# Nanobody variants against an archaeal winged helix protein

The target was a winged helix DNA-binding domain-containing protein from Candidatus Aenigmatarchaeota archaeon.

Target sequence: MEAWPGFDRVVHEPVKFLILESLYTQEMSFSNLLHSLQKSMKNLSSGNLAGHLRYLERAGYINSRRWFEGRKPSVRYTISELGKRKFEEYVSGRSLDLKNRFA

Starting nanobody, numbered sequentially along the chain: DVQLVESGGGLVQPGGSLRLSCAASESILRINIMAWYRQGPGEQRELVAVIDREGNTDYADSVKGRFTISRDNAKNMVYLLMSNLRPEDTAVYYCNRLGFLPWGQGTQVTVSS

Predicted starting complex, target first:
């Protein structure tokens, strides 16, 4: 595996990348994230997604807020400032390296 | 939505033109450099054109002057306008975040006399 400036093992993981990209412009619920990612990753389970979200939250890449709507627990996820910076650095570094292949 | 959807391929005679379309989301377009790749029969997938977030473009030598990549952020679209097509342009064309998985299904372009 080769690295480039801005490489980040967390962002490099495909499911985590898609989570961060989805949250880059908007807050999302668990179910909206699951449905969105399943369009490209049909085999993604809710348990697997939950594991990725837990990891990202513990690592400081995303935040969550939790409450109850009546008896139903609710959660919303947002990208953190750290997560946004790491994502941007990863994409910029990777893309610049690949783009320079034309030069 | 994380899915990229390519369309607009078809059968065309040498010298003809086609415009390929790629539907993307706002999130994809705001953060990523977008690219078109192609894969001919028995060949490796190769980078054809790139467009960055500011609209700057670059192309493989084999398509310079014939192909134009563009983006429309208001419509969440990326395009590849292909002109003066040649038989060697025959391939499945893929829209992608510059080199990152996942890949879409692609759209077939066939140039034959």
């Amino acid at each position: 595996m080769e690295a480039w400036p801005g490489f980040d093992r967390v962002v490099h993981e495909p499911v985590k990348f898609l989570i961060l990209e989805s949250l880059y412009t908007q807050e999302m619920s668990f179910s909206n994230l699951l449905h969105s990612l399943q369009k490209s990753m049909k085999n993604l389970s809710s348990g697997n997604l939950a594991g990725h979200l837990r990891y990202l939250e513990r690592a400081g890449y995303i935040n969550s807020r939790r409450w109850f709507e009546g008896r139903k627990p609710s959660v919303r996820y947002t990208i953190s400032e750290l997560g946004k910076r790491k994502f941007e650095e990863y994409v910029s570094g990777r893309s610049l390296d690949l783009k320079n292949r034309f030069a | 939505d994380v899915q990229l959807v390519e369309s607009g391929g078809g059968l065309v005679q040498p010298g003809g033109s086609l415009r390929l379309s790629c539907a993307a989301s706002e999130s994809i377009l705001r953060i990523n450099i977008m690219a078109w790749y192609r894969q001919g029969p028995g060949e490796q997938r190769e980078l054809v054109a790139v467009i960055d977030r500011e609209g700057n473009t670059d192309y493989a030598d084999s398509v310079k002057g014939r192909f134009t990549i563009s983006r429309d952020n208001a419509k969440n679209m990326v395009y590849l306008l292909m002109s003066n097509l040649r038989p060697e342009d025959t391939a499945v064309y893929y829209c992608n975040r510059l080199g990152f998985l996942p890949w879409g299904q692609g759209t077939q372009v066939t140039v034959s006399s």

All structures and binding outcomes here are computer predictions, not measurements.

## 1. Phe100Ala

The outcome of Phe100Ala was a loss in predicted binding. Phe100, in CDR3, had rested against target Phe17, whereas the alanine variant could not be placed reliably. A methyl group probably could not replace the ring's hydrophobic contact.

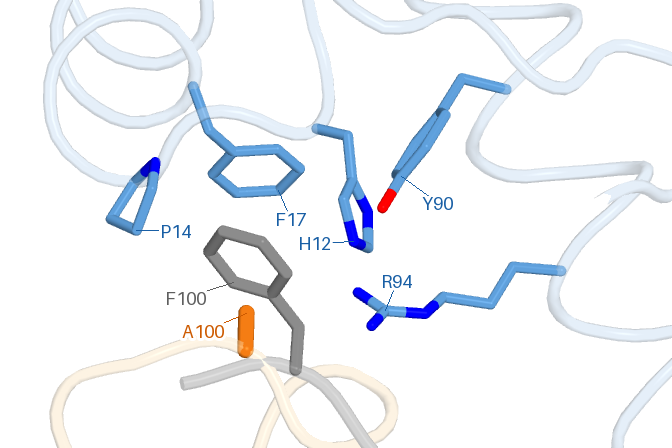
Phe100Ala near target Pro14, Phe17 and Arg94, with the old side chain gray, the new one orange and target residues blue. The close-ups each come from a single predicted structure, whose polar contacts are dashed; the text follows the consensus of the predictions, so the two can differ.

## 2. Arg53Asn

For Arg53Asn, predicted binding was weaker than that of the starting design. This CDR2 arginine had only grazed target Ser92, yet the variant had no dependable pose. So marginal a contact did not explain the loss.

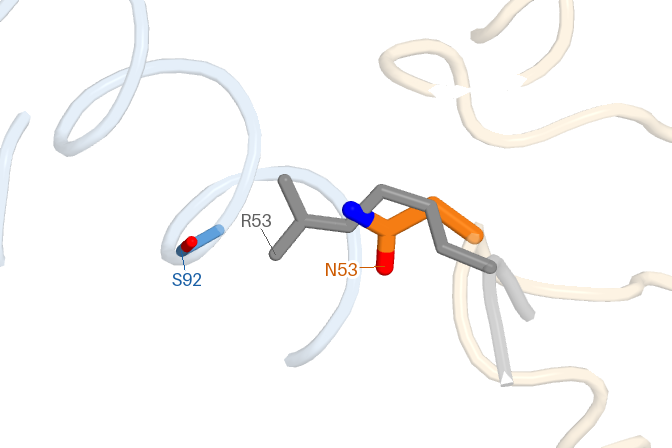
Arg53Asn beside target Ser92.

## 3. Asn56Ser/Tyr59Phe

The takeaway for Asn56Ser/Tyr59Phe was improved predicted binding, and both CDR2 substitutions were carried forward. Ser56 hydrogen-bonded to target Lys99, which asparagine had scarcely reached, while binder residue 59 remained at the fringe of target Phe102. Binder Leu98 also gained contact with target Tyr90. The hydrogen bond was a plausible cause, although neither substitution was tested alone.

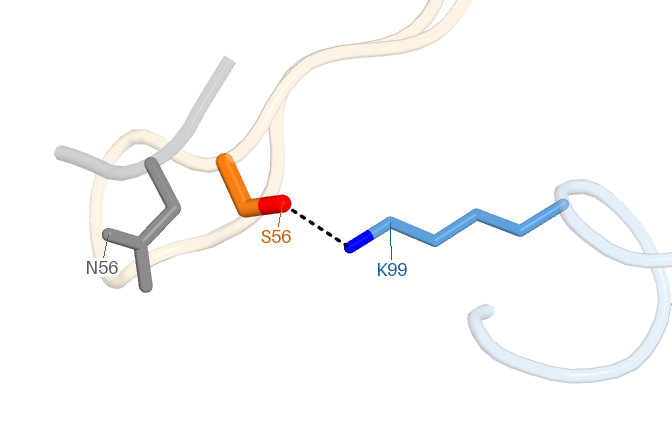
Asn56Ser beside target Lys99.

## 4. Asp58Val

With Asp58Val applied, predicted binding was greatly reduced. Asp58, in CDR2, had lain against target Phe102, and the valine variant gave no reliable complex. With target Lys99 nearby, a carboxylate may have suited this site better than a branched hydrocarbon.

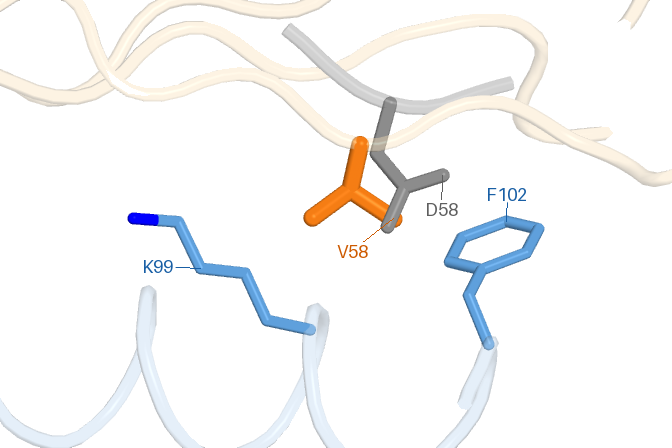
Asp58Val near target Lys99 and Phe102.

## 5. Ser27Pro/Asn32Leu/Asp58Thr/Leu101Ile

The outcome of Ser27Pro/Asn32Leu/Asp58Thr/Leu101Ile was a large predicted loss, with no trustworthy pose. In CDR1, Ser27 had contacted target Thr25, and Asn32 had donated a hydrogen bond to target Glu21, which a leucine side chain cannot do. Binder Asp58 had met target Phe102, while binder Leu101 had only brushed target Pro14. Losing the hydrogen bond or the acid could each have contributed.

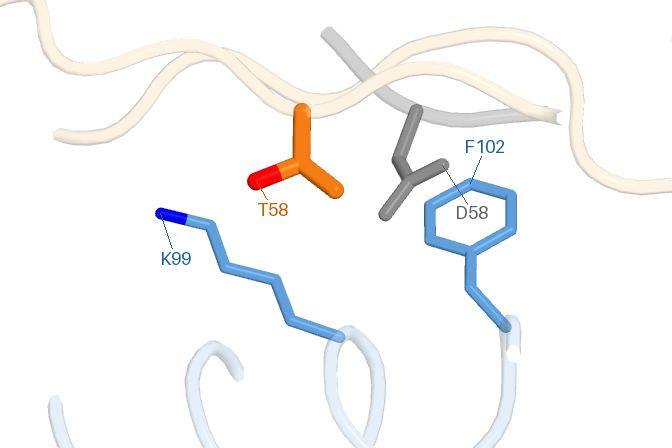
Asp58Thr near target Lys99 and Phe102.

## 6. Leu98Met

For Leu98Met, modelled binding weakened relative to the best design so far. The CDR3 leucine had nestled against target Phe17, Tyr90 and Arg94, with a backbone hydrogen bond to the last. Methionine instead contacted the target's own Leu98, and binder Ser56 lost its bond to target Lys99. Leucine's branched shape apparently fitted better than a flexible, unbranched chain.

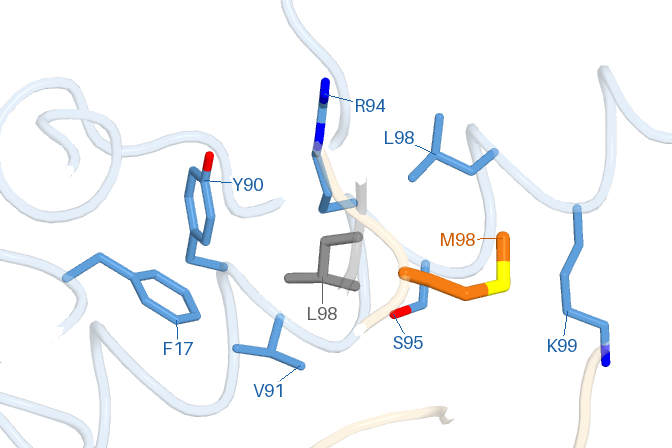
Binder Leu98Met among target Phe17, Tyr90, Arg94 and Leu98.

## 7. Asn32Tyr

The takeaway for Asn32Tyr was a large improvement in predicted binding, and it was retained. Tyrosine preserved this CDR1 position's hydrogen bond to target Glu21 and added packing against that residue, Phe17 and Val91. Binder Asp1 gained hydrogen bonds to target Ser36 and Ser40, although binder Ile31 lost some contacts. Tyrosine probably suited this mixed surface by combining a hydrophobic ring with a polar tip.

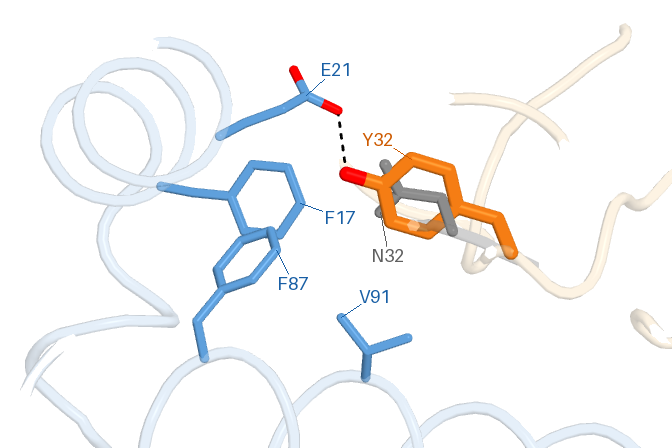
Asn32Tyr among target Phe17, Glu21, Phe87 and Val91.

## 8. Gly99Asp

With Gly99Asp applied, predicted binding was enhanced, making this the best design so far. The CDR3 glycine had only skimmed target Arg94 and Leu98. Aspartate formed a salt bridge with target Arg101 and a backbone hydrogen bond to target Arg94, while binder Phe100 gained contact with target Pro14 and Leu18. An acid likely complemented this basic patch.

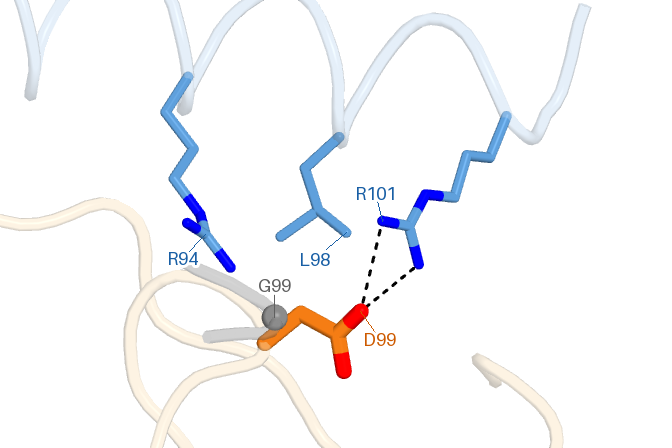
Gly99Asp near target Arg94, Leu98 and Arg101.

## 9. Tyr32Phe/Asp58Ala/Phe59Met/Leu98Arg

The outcome of Tyr32Phe/Asp58Ala/Phe59Met/Leu98Arg was a large loss in predicted binding. Binder Phe32 packed well but lacked the hydroxyl that had bonded to target Glu21. Binder Arg98 reached the backbone of target Tyr90 and Val91 but brought positive charge close to target Arg94. Binder residues 58 and 59 kept similar contacts with target Phe102. Charge repulsion and the missing hydroxyl were both plausible causes.

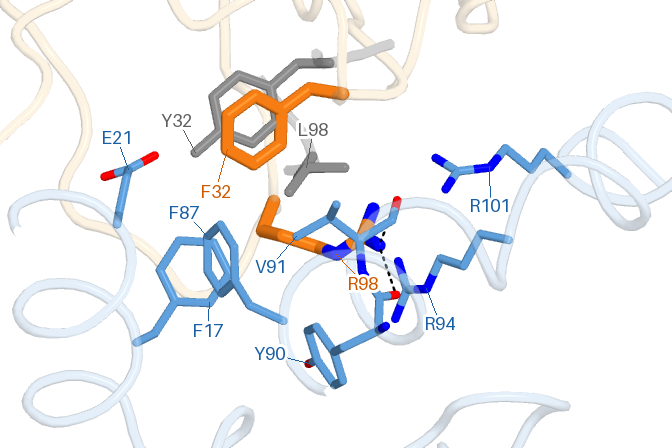
Leu98Arg and Tyr32Phe near target Phe17, Glu21, Val91 and Arg94.

## 10. Tyr32Phe/Asp99Leu

For Tyr32Phe/Asp99Leu, predicted binding fell far below the best design so far, and the pose was unresolved. The substitutions removed the groups that had hydrogen-bonded to target Glu21 and paired with target Arg101. Hydrophobic bulk seemed a poor replacement, though the two effects could not be separated.

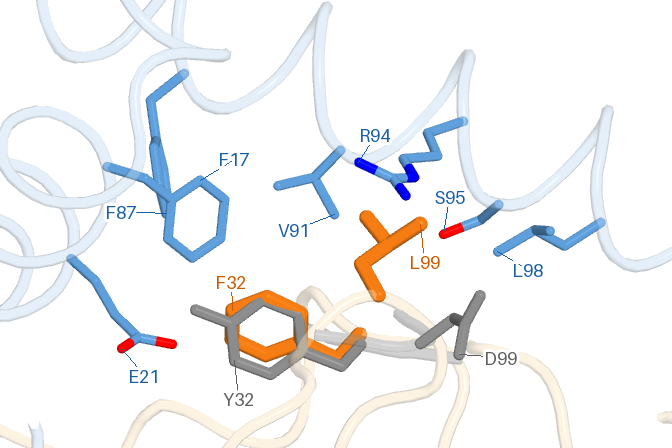
Tyr32Phe and Asp99Leu near target Glu21, Val91 and Arg94.

## 11. Val50Ala/Asp52Asn/Ser56Ile/Leu98Phe

The takeaway for Val50Ala/Asp52Asn/Ser56Ile/Leu98Phe was sharply poorer predicted binding. In CDR2, Ala50 lost valine's contacts with target Lys99 and Phe102, while Asn52 and Ile56 gave up the salt bridge and hydrogen bond to that lysine. Binder Phe98 left target Phe17 and Val91 for Leu96 and Arg101, and the nanobody shifted. Disrupting CDR2 while enlarging a CDR3 anchor may have unseated it.

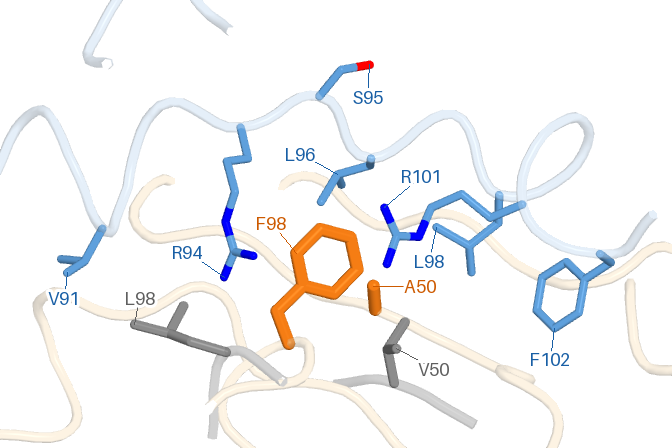
Leu98Phe and Val50Ala near target Arg94, Leu96, Leu98 and Phe102.

## 12. Phe100Ile

With Phe100Ile applied, predicted binding was reduced. Phenylalanine had spanned target Pro14, Phe17 and Leu18, whereas isoleucine reached only Phe17. Together with the alanine result, this suggested that the patch needed a broad ring as well as hydrophobicity.

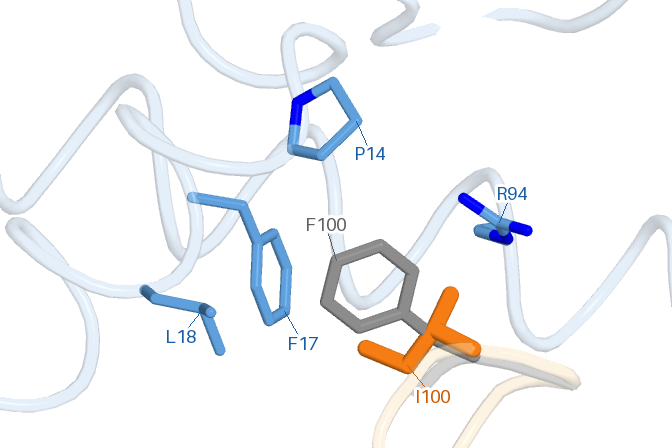
Phe100Ile near target Pro14, Phe17 and Leu18.

## 13. Leu98Gly

The outcome of Leu98Gly was a large predicted loss. Glycine gave up leucine's packing on target Phe17, Val91 and Arg94, along with the backbone hydrogen bond. Binder Phe100 also lost target Pro14 and Leu18, suggesting that the leucine helped position the neighbouring CDR3 residues.

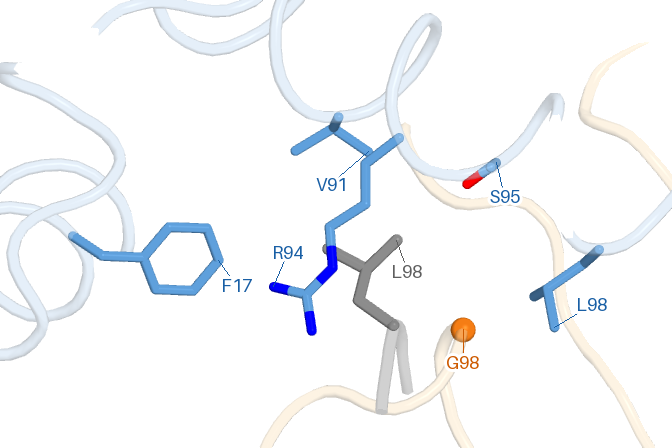
Binder Leu98Gly near target Phe17, Val91 and Arg94.

## 14. Tyr32Lys/Ser56Asn

For Tyr32Lys/Ser56Asn, modelled binding was much weaker than that of the best design so far. Despite its positive charge, binder Lys32 did not pair with target Glu21, lying against target Val91 and Ser92 in a shifted pose. Binder Asn56 lost serine's hydrogen bond to target Lys99. Either change could have contributed.

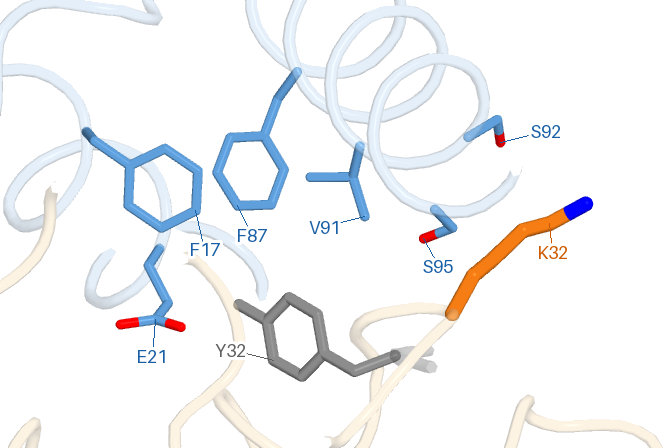
Tyr32Lys near target Glu21, Val91 and Ser92.

## 15. Val50Glu/Phe59Leu

The takeaway for Val50Glu/Phe59Leu was a steep decline in predicted binding. Binder Val50 had packed against target Leu98, Lys99 and Phe102, but glutamate made only glancing contact and no salt bridge. Binder Ser56 lost its hydrogen bond, while residue 59 stayed peripheral. A charge at the largely hydrophobic site of binder residue 50 was the likelier cause.

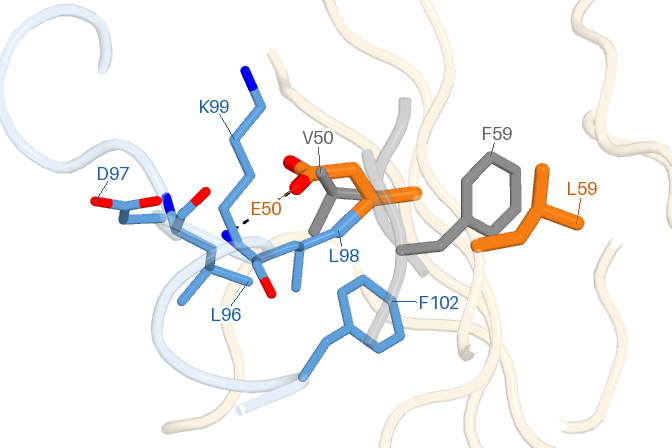
Val50Glu and Phe59Leu near target Leu98, Lys99 and Phe102.

## 16. Ile33Leu/Arg53Asn/Phe59Leu/Leu101Ile

With Ile33Leu/Arg53Asn/Phe59Leu/Leu101Ile applied, predicted binding was enhanced, and all were carried forward. In CDR1, Leu33 kept isoleucine's contacts with target Ser95, Leu98 and Lys99. Binder Asn53 made no persistent contact, Leu59 remained marginal, and CDR3 residue 101 moved from target Leu18 to Met41. Binder Asp58 gained a salt bridge with target Lys99, and Tyr32 regained target Phe17. These small adjustments may have improved the fit, but no single substitution could be credited. Arg53Asn, unfavorable alone earlier, was tolerated here.

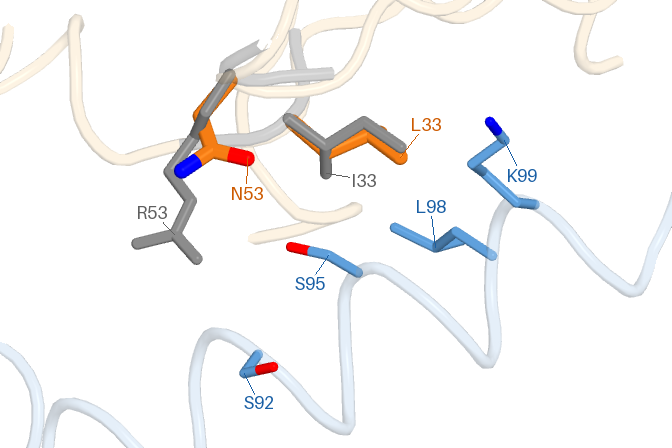
Ile33Leu and Arg53Asn near target Ser92, Ser95, Leu98 and Lys99.

## 17. Asp99Phe

The outcome of Asp99Phe was a large loss in predicted binding, with no reliable placement. Aspartate had paired with target Arg101, contacted target Leu98 and made a backbone hydrogen bond to target Arg94. Since glycine had been tolerated, the ring's bulk probably compounded the loss of charge.

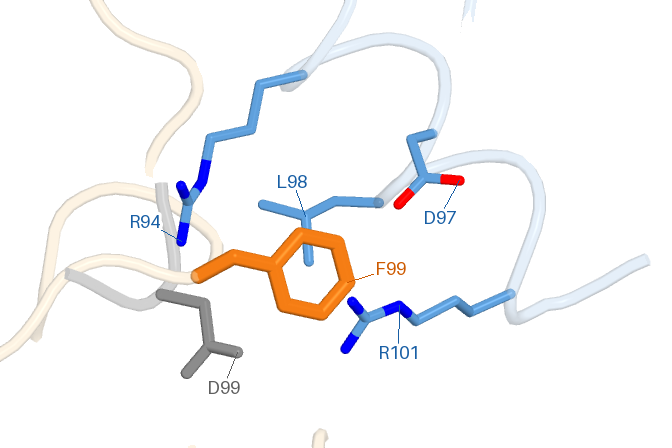
Asp99Phe, laid onto the earlier design's pose, near target Arg94, Leu98 and Arg101.

## 18. Glu54Lys/Asp58Glu/Leu98Ala/Asp99Leu

For Glu54Lys/Asp58Glu/Leu98Ala/Asp99Leu, predicted binding was far weaker than that of the best design so far. CDR2 residue 54 stayed clear of the target, and Glu58 kept target Phe102 but lost the salt bridge to Lys99. In CDR3, Ala98 surrendered nearly all of leucine's packing, and Leu99 could not pair with target Arg101. These losses probably acted together.

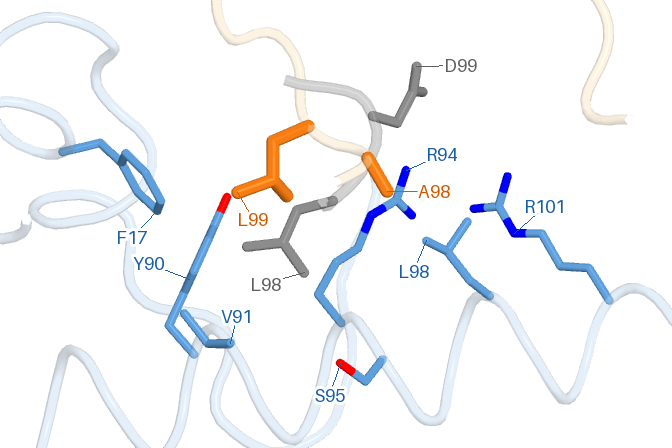
Binder Leu98Ala and Asp99Leu near target Phe17, Val91, Arg94 and Arg101.

## 19. Leu33Phe

The takeaway for Leu33Phe was much poorer predicted binding. Phenylalanine kept target Ser95 and Lys99 but lost target Leu98, and the adjacent binder Tyr32 lost target Phe17. The site had accepted isoleucine and leucine, so the rigid ring was probably too bulky.

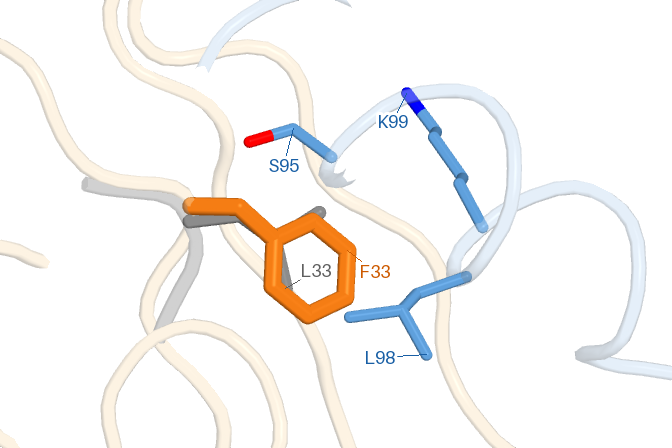
Leu33Phe near target Ser95, Leu98 and Lys99.

## The best design and the target's preferences

Variant 16 was the best overall, with a confidently modelled interface and far better predicted binding than the start. It carried Asn32Tyr/Ile33Leu/Arg53Asn/Asn56Ser/Tyr59Leu/Gly99Asp/Leu101Ile.

Final sequence: DVQLVESGGGLVQPGGSLRLSCAASESILRIYLMAWYRQGPGEQRELVAVIDNEGSTDLADSVKGRFTISRDNAKNMVYLLMSNLRPEDTAVYYCNRLDFIPWGQGTQVTVSS

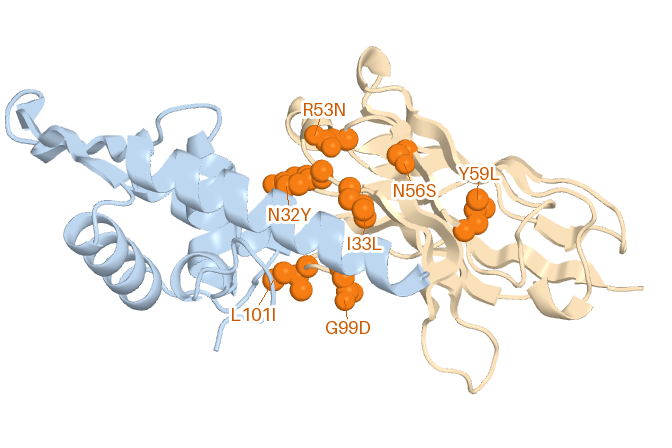
The final complex, with the target pale blue, the binder pale orange and side chains differing from the start as orange spheres.

The predictions favored closely fitted hydrophobic side chains flanked by polar partners for the target's charges. Binder position 32 did best with tyrosine, which covered target Phe17, Phe87 and Val91 while hydrogen-bonding to Glu21, also the salt-bridge partner of binder Arg97. Binder position 98 favored leucine against target Phe17, Val91 and Arg94, and position 100 favored phenylalanine across target Pro14, Phe17 and Leu18. Aliphatic residues suited binder positions 33 and 50, facing the helix from target Ser95 to Phe102.

That helix's basic residues favored short acidic or hydroxyl side chains: binder Asp99 for target Arg101, and binder Asp52, Ser56 and Asp58 for target Lys99. The predictions argued against aromatic bulk at binder positions 33 and 99, smaller side chains at 98 and 100, and hydrophobic replacements for the acids at 58 and 99. Less directly, from combined substitutions, they disfavored losing the hydroxyl at binder position 32, placing a charge at 50, or bringing positive charge near target Arg94.